A protein surface that mixes greasy side chains with charged ones is awkward to bind: a partner gains by covering nonpolar patches, but must compensate each polar group that it strips of water. The site here, on a ZPR1 zinc finger domain-containing protein from a Hadesarchaea archaeon, poses this problem to a 63-residue minibinder. All structures and shifts in binding below are computed, and none has been checked by experiment.

Target sequence: MREFRAPIERCPFCGSSGTCTFLGKIHDIPYFGETIESLVYCSACGFKHADIMHTEEKEPARYEFEITSSDDMSVRVVRSSTGVITIPTLGVTVYPGPASQGFVSNIEGVLNRISDAILMATKSAGEDEKREGEEKLRMIEEIKEGKRTAVIVISDERGLSAIIHPRAKRIPLKSVKPNGFQVHGNSRFHTE

Starting binder: MLSFSEYLQKLSPEQREEAIRSFLEDAKRKAERLGLSPSGPSKLVPVKENGRETYEVVFLDRR

The two are predicted to dock like this:
């Protein structure tokens, strides 16, 4: 396994000297290429920030994958801090917010994350919205058990997200961004 | 150097509500440019990652 670390002169959050480290884990991902799972950690203040980087420039892309059995729970997923996750049959979209972090996970981990997000989103909702959230949570459990199929979609304007499986469909996105506005709240440590 | 959460906490309650609403509207427009069509309510949802609280926007479309 390939891994590296480098000191950061000052923590981007607390400014402490000599306490901040960049950690990189290098993943060789079939068809997606060499991917770096990064973590910045400061031992003085406990600051941590994870994201996804790539050694090659990527183009905006969408990945679509049909979940058809419980075996699909282990399918690898890479989501950068700009990856938008949608499950159309559930009517759920999770858009990364300010300072959102990237991760390497699998379909089950993503579904668990979506369930947590639905639960939090409906915690103080009215009865109709809460009931719809509970139905979506039940559907997610059925998907995890292989009793319900669904399509999961990850759209990423930086092209740093992917679903890694032969049945995943990659669709290049038309250029949508980059010029007239900024999507920064979820990108990093506010160092740029 | 402020996180979004820390930025919001420096605002008055009225300013905070406006900032959140503006962010949700912007997230909806960005989702539409990605070819998505969220139509249901949207919420800014706290998420704890690596000991830090961040936020995500969750759209729950009607069935």
């Amino acid at each position: 396994m390939r891994e590296f670390r480098a000191p950061i002169e000052r923590c981007p959050f607390c400014g402490s000297s000599g306490t901040c480290t960049f950690l990189g884990k290098i993943h060789d991902i079939p068809y997606f290429g060499e991917t770096i799972e990064s973590l910045v950690y400061c031992s003085a203040c406990g600051f941590k920030h994870a994201d996804i980087m790539h050694t090659e420039e990527k183009e905006p892309a969408r990945y679509e994958f049909e979940i058809t059995s419980s075996d699909d729970m282990s399918v690898r997923v890479v989501r950068s801090s700009t990856g938008v996750i949608t499950i159309p049959t559930l009517g759920v979209t999770v858009y990364p917010g300010p300072a959102s972090q990237g991760f390497v996970s699998n379909i089950e981990g993503v579904l668990n994350r979506i369930s947590d997000a639905i639960l939090m989103a409906t915690k103080s909702a009215g009865e109709d919205e809460k009931r719809e959230g509970e139905e979506k949570l039940r559907m997610i459990e059925e998907i995890k058990e292989g009793k319900r199929t669904a399509v999961i979609v990850i759209s990423d304007e930086r092209g740093l997200s992917a679903i890694i499986h032969p049945r995943a469909k990659r669709i290049p996105l038309k250029s949508v961004k980059p010029n007239g506005f900024q999507v920064h709240g979820n990108s990093r440590f506010h160092t740029e | 150097m402020l996180s979004f959460s820390e930025y919001l906490q420096k605002l008055s309650p009225e300013q905070r509500e406006e900032a959140i609403r503006s962010f949700l509207e912007d997230a909806k427009r960005k989702a539409e440019r990605l070819g998505l069509s969220p139509s249901g309510p949207s919420k800014l949802v706290p998420v704890k990652e690596n000991g830090r609280e961040t936020y995500e926007v969750v759209f729950l479309d009607r069935r």

Each mutant is made from, and compared with, the best design so far, called the reference. Replacements are always in the binder.

The first mutant combines F23->Y and L34->K in the second helix with D61->E in a loop. The starting binder has no reliable placement on the target, so the old residues have no assignable contacts. Modeling suggests that the binder loses affinity. The mutant is not reliably placed either, leaving the loss unexplained, and the start remains the reference.

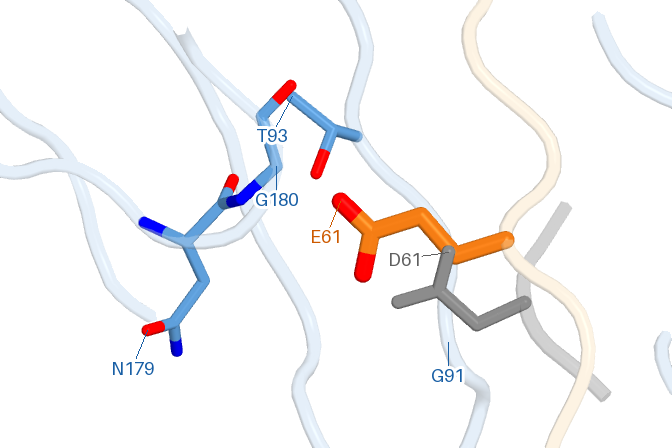
D61->E near target G91, T93, N179 and G180, with the old side chain gray, the new one orange and target residues blue. Only one of the repeated predictions is pictured each time, with dashes for its possible hydrogen bonds; the text goes by what most predictions agree on, which may be fewer bonds.

The next mutant has A27->L in the second helix and Y55->L and V58->Y in the second strand, all at positions without known partners. If you make these replacements, predicted binding goes down. No trustworthy interface emerges to show why, and they are dropped.

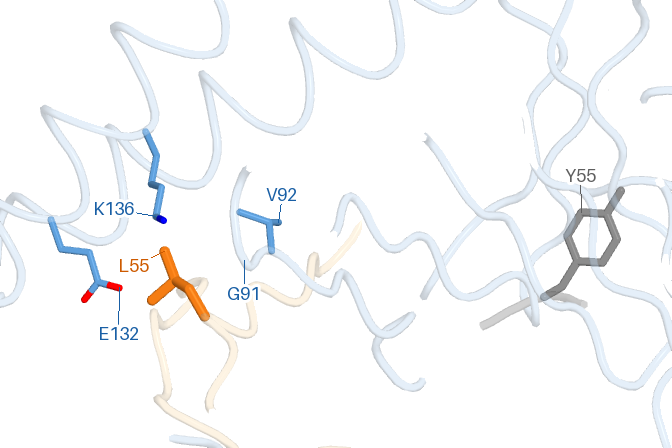
Y55->L near target G91, V92, E132 and K136, with the old binder laid onto the new pose.

L2->S exchanges a loop leucine, its contacts also unknown, for a small polar residue. Basically, this moves predicted binding nowhere. Docking remains uncertain, and the reference keeps its leucine.

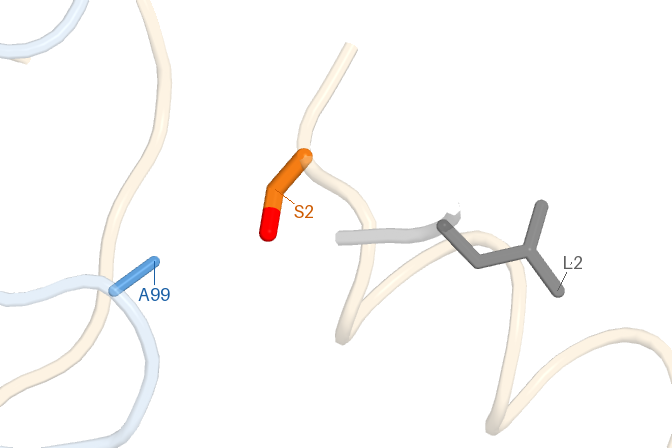
L2->S near target A99, with the old binder laid onto the new pose.

R33->Y in the second helix comes with V57->D and V58->I in the second strand, again without defined contacts beforehand. When these enter the reference, predicted binding declines. Aspartate generally suits strands poorly, but with several changes and no dependable complex, that explanation is a guess. None is kept.

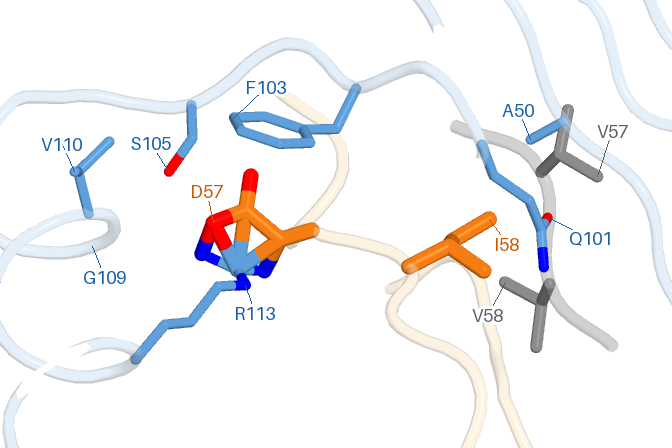
V57->D and V58->I near target A50, Q101, F103, V110 and R113, with the old binder laid onto the new pose.

K43->R in the first strand, Y55->W in the second and D61->A in the following loop also replace residues with no established partners. The resulting complex is predicted to bind more tightly than the reference, and all three are carried forward. A defined interface now appears. Binder R43 forms a salt bridge with target E129, rests against target A121 and hydrogen-bonds to its backbone. Binder W55 and A61 pair backbone to backbone with target G97 and G91, respectively. A61 also lies against that G91, and its backbone bonds to target K136. Arginine's reach and alanine's small size may help the binder settle alongside the target strand, but no single replacement can be credited.

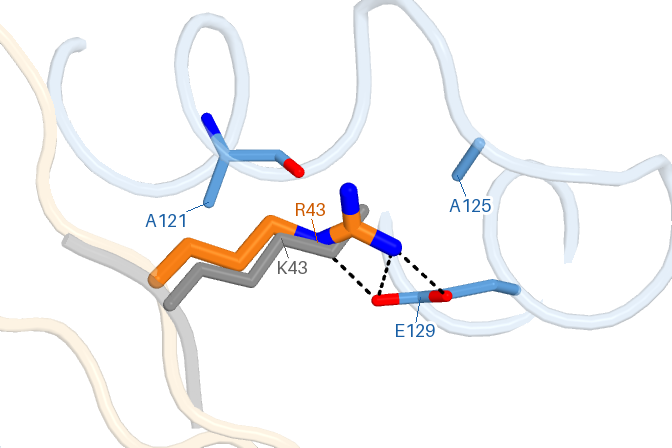
K43->R with target A121, A125 and E129.

The next mutant carries L2->F, S3->H and R33->S. Binder L2 grazes target F13 and F189, binder S3 rests on target F13, and binder R33 sits near the like charge of target K177. This mutant is predicted to be affinity-lowering and is discarded. It no longer docks convincingly. Bulkier residues near the amino terminus may be hard to accommodate, though the contacts cannot identify a culprit.

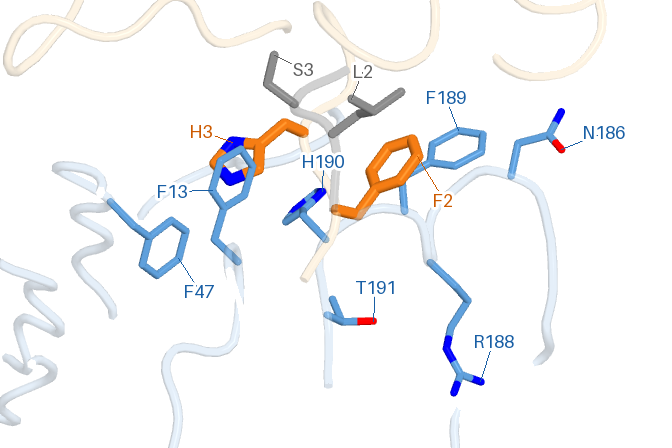
L2->F and S3->H near target F13, F47 and F189, with the mutant laid onto the earlier pose.

L60->M alters a second-strand residue that lies against target V92 and K136. Modeling suggests that the binder retains about the same affinity. Methionine still meets target K136 and touches I118 in place of V92, so one nonpolar contact seems to stand in for another. The reference keeps L60.

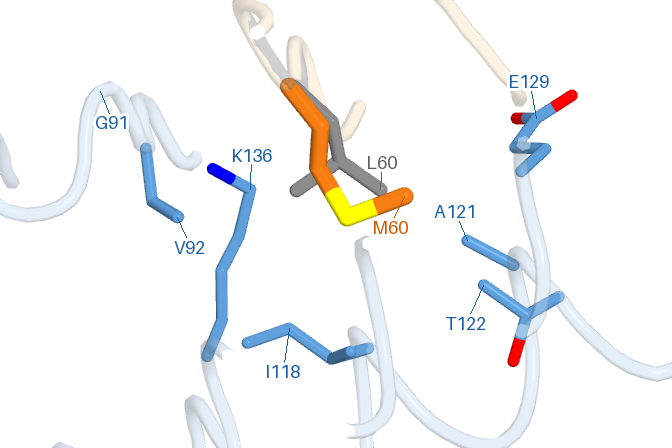
L60->M with target V92, I118, K136 and neighbors.

V47->L lengthens a first-strand side chain that only brushes target R113. If you make this replacement, predicted binding goes up, and the mutant becomes the reference. Leucine sits against D116 and A117 on a target helix, suggesting that the extra carbon closes a gap. Elsewhere, target Q101 gains packing and a hydrogen bond from binder R52 while losing its packing with binder E49.

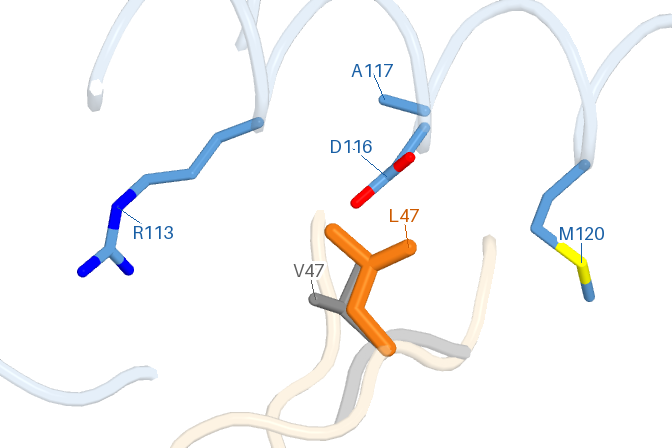
V47->L with target R113, D116, A117 and M120.

E56->Y replaces a second-strand glutamate that forms a salt bridge with target R79, touches target V94 and hydrogen-bonds to target S100. Basically, the replacement pushes predicted binding upward, and it is kept. Tyrosine hydrogen-bonds to target R79 and covers both V94 and P96. Its ring plausibly suits this nonpolar patch while still offering arginine a polar partner. New hydrogen bonds from binder M1 to target F13, and from binder E49 and N50 to target Q101, may contribute too, although some packing is lost elsewhere.

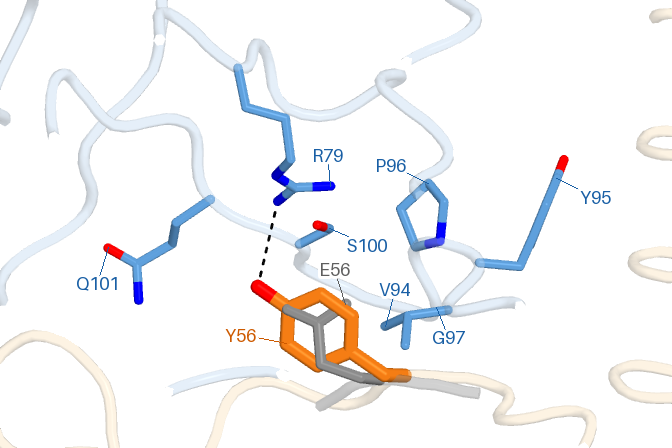
E56->Y with target R79, V94, P96 and S100.

L2->I is paired with R52->Q. Binder L2 skims target F13, while R52, in the second strand, leans on target F47 and hydrogen-bonds to target H49 and the K48 backbone. When the pair enters the reference, predicted binding improves, and both are carried forward. Binder I2 makes the same faint contact. Q52 bonds to the backbone of target G46 and lies against target K48, where a neutral side chain may be more welcome than a positive one. Binder T54 gains a hydrogen bond to the target A99 backbone, while binder Y56 loses its hold on target R79 and P96. The two replacements' effects cannot be separated.

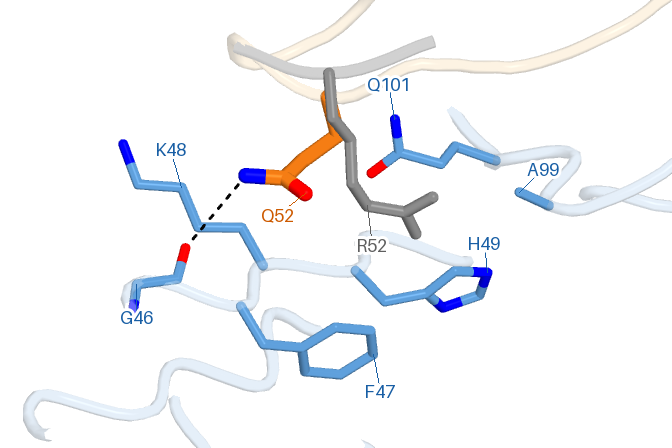
R52->Q with target G46, F47, K48 and H49.

K48->I changes a first-strand lysine of the binder that has no lasting contact with the target. The modelled complex binds about as tightly as the reference. Isoleucine finds no partner either, which probably explains the indifference, and lysine stays.

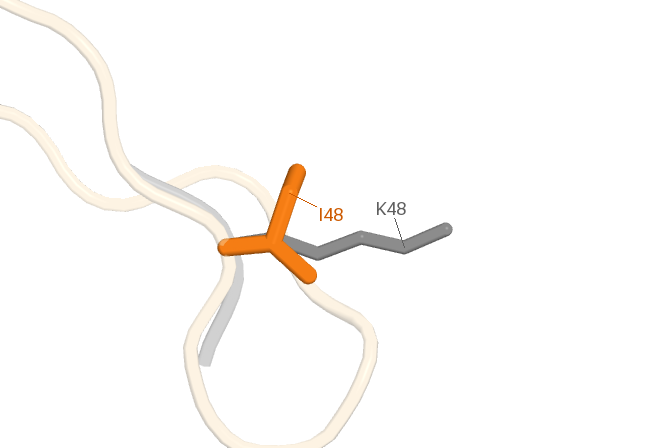
K48->I, with no target residue close enough to draw.

Y56->N puts a small amide in place of the ring resting on target V94. This mutant is predicted to be affinity-lowering and is set aside. Asparagine still touches target V94 but presumably covers less surface. Other contacts shift in both directions, with the bond from binder T54 to target A99 among the losses.

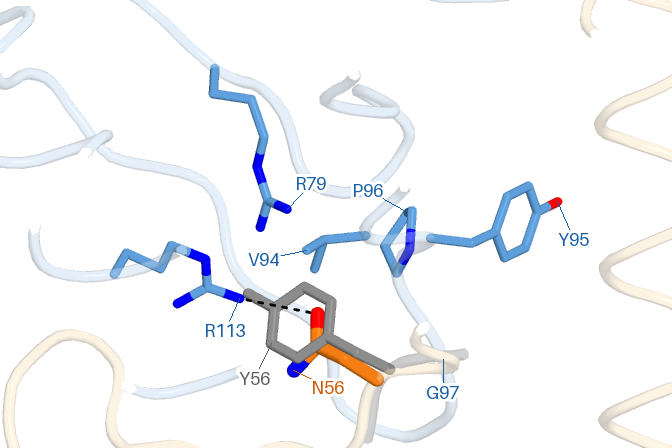
Y56->N with target R79, V94, P96 and R113.

S22->Y and A27->S in the second helix are combined with V58->T. Binder S22 has no persistent partner, A27 sits against target Y95, and V58 meets target A117 and A121. Modeling suggests that the binder loses a great deal of affinity, so the reference stands. The mutant has no reliable placement. Putting hydroxyl groups into close nonpolar contacts is a plausible cause, though this combination cannot prove it.

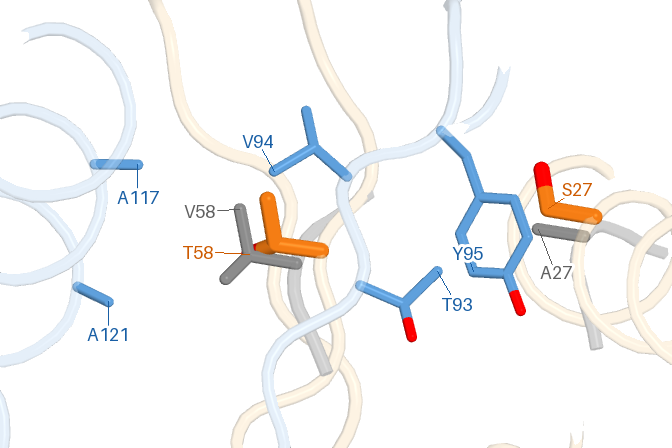
V58->T and A27->S with target T93, V94, Y95, A117 and A121.

S22->Y is then made alone, replacing the same unengaged serine. If you make just this change, predicted binding goes down, and it is not kept. Tyrosine gains no steady contact, and binder T54 loses its bond to target A99 for no evident reason. The decline is smaller than in the triple mutant, suggesting that A27->S, V58->T or both added to that loss.

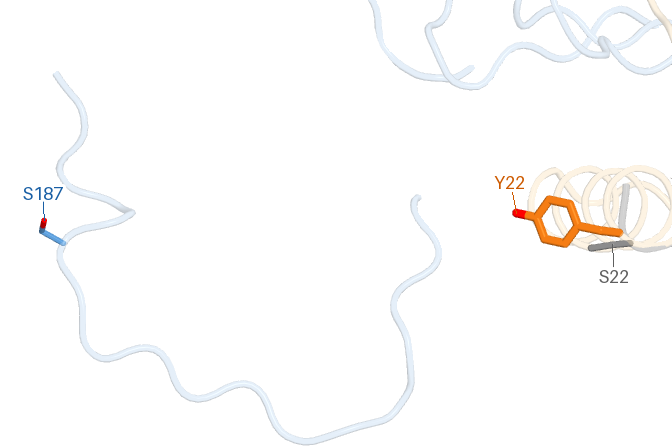
S22->Y with target S187.

Y56->E restores the original glutamate where tyrosine contacts target V94. Basically, this pushes predicted binding sharply downward, and tyrosine stays. Glutamate still touches target V94 and even forms salt bridges with target R79 and R113, but binder A31, W55 and L60 lose their packing against target Y95, G97 and I118, respectively. The ion pairs may not repay the cost of desolvating a carboxylate and loosening the fit. Together with the asparagine result, this points to the value of the ring.

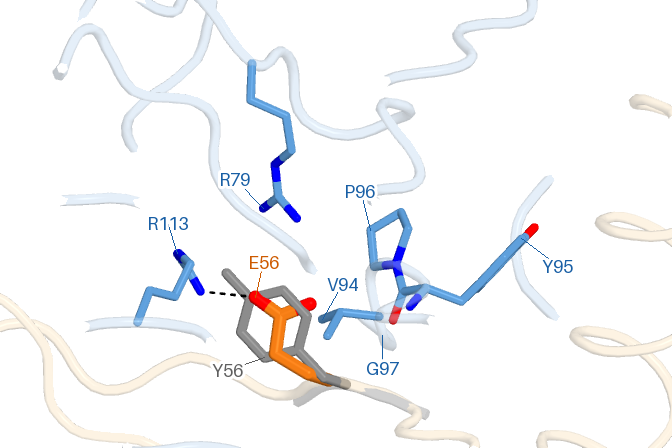
Y56->E with target R79, V94, Y95 and R113.

Another mutant joins S3->T and R62->P, in loops, with T54->A in the second strand. Binder S3 grazes target F13, R62 rests on target E132, and T54 touches target S100 and bonds to the A99 backbone. When these enter the reference, predicted binding improves, and all are kept. The new residues make only light contact: T3 with target F13, A54 with target P98 through S100, and P62 with target E132. These contacts do not explain the gain. It may be indirect, since binder R43 regains its bond to the target A121 backbone and binder E49 engages target Q101 more fully.

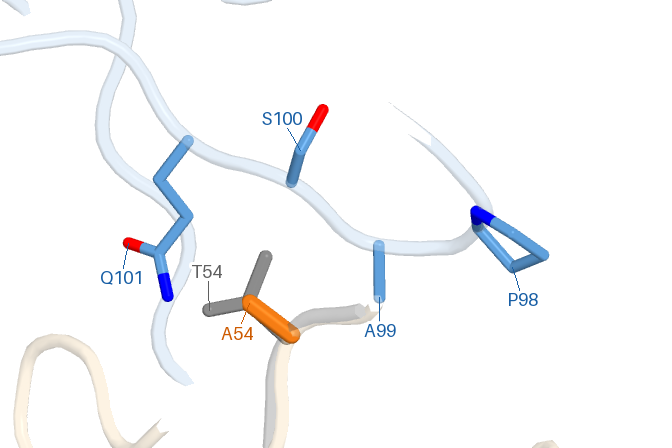
T54->A with target P98, A99, S100 and Q101.

This mutant is the best design overall, with a confidently modelled interface and far better predicted binding than the start. It carries L2->I, S3->T, K43->R, V47->L, R52->Q, T54->A, Y55->W, E56->Y, D61->A and R62->P.

Final binder: MITFSEYLQKLSPEQREEAIRSFLEDAKRKAERLGLSPSGPSRLVPLKENGQEAWYVVFLAPR

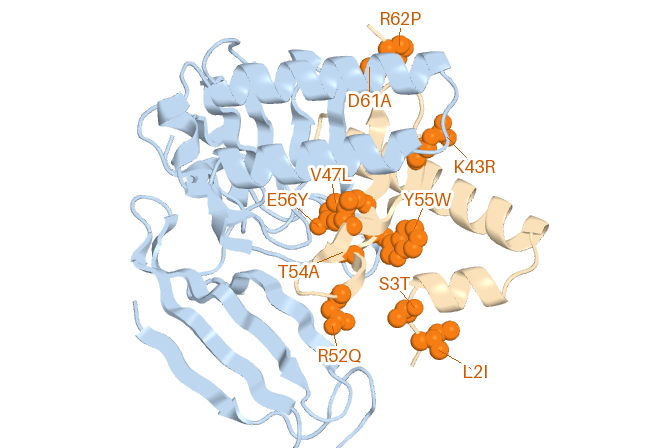
The whole final complex, with the target pale blue, the binder pale orange and side chains that differ from the start as orange spheres.

The predictions favor a binder that pairs a strand with the target's G91 to P98 stretch, here through the backbones of W55, V57, F59 and A61. Between these, binder position 56 does best with tyrosine over target V94 and P96, while 58 and 60 supply nonpolar side chains to the target helix bearing A117, I118 and A121. Leucine and methionine serve about equally at 60, and leucine at 47 reaches that helix better than valine. The binder's helices add F4 and F23 against target P98 and a small A27 against target Y95. Around this core, the favored design pairs binder R43 with target E129, binder E49 with target R113 and Q101, and neutral binder Q52 with target G46 and K48, though none of these is tested alone.

The predictions disfavor glutamate or asparagine at binder position 56, even when salt bridges are on offer, and tyrosine at 22. Less certainly, they argue against polar residues at 27 and 58 and bulky rings at 2 and 3.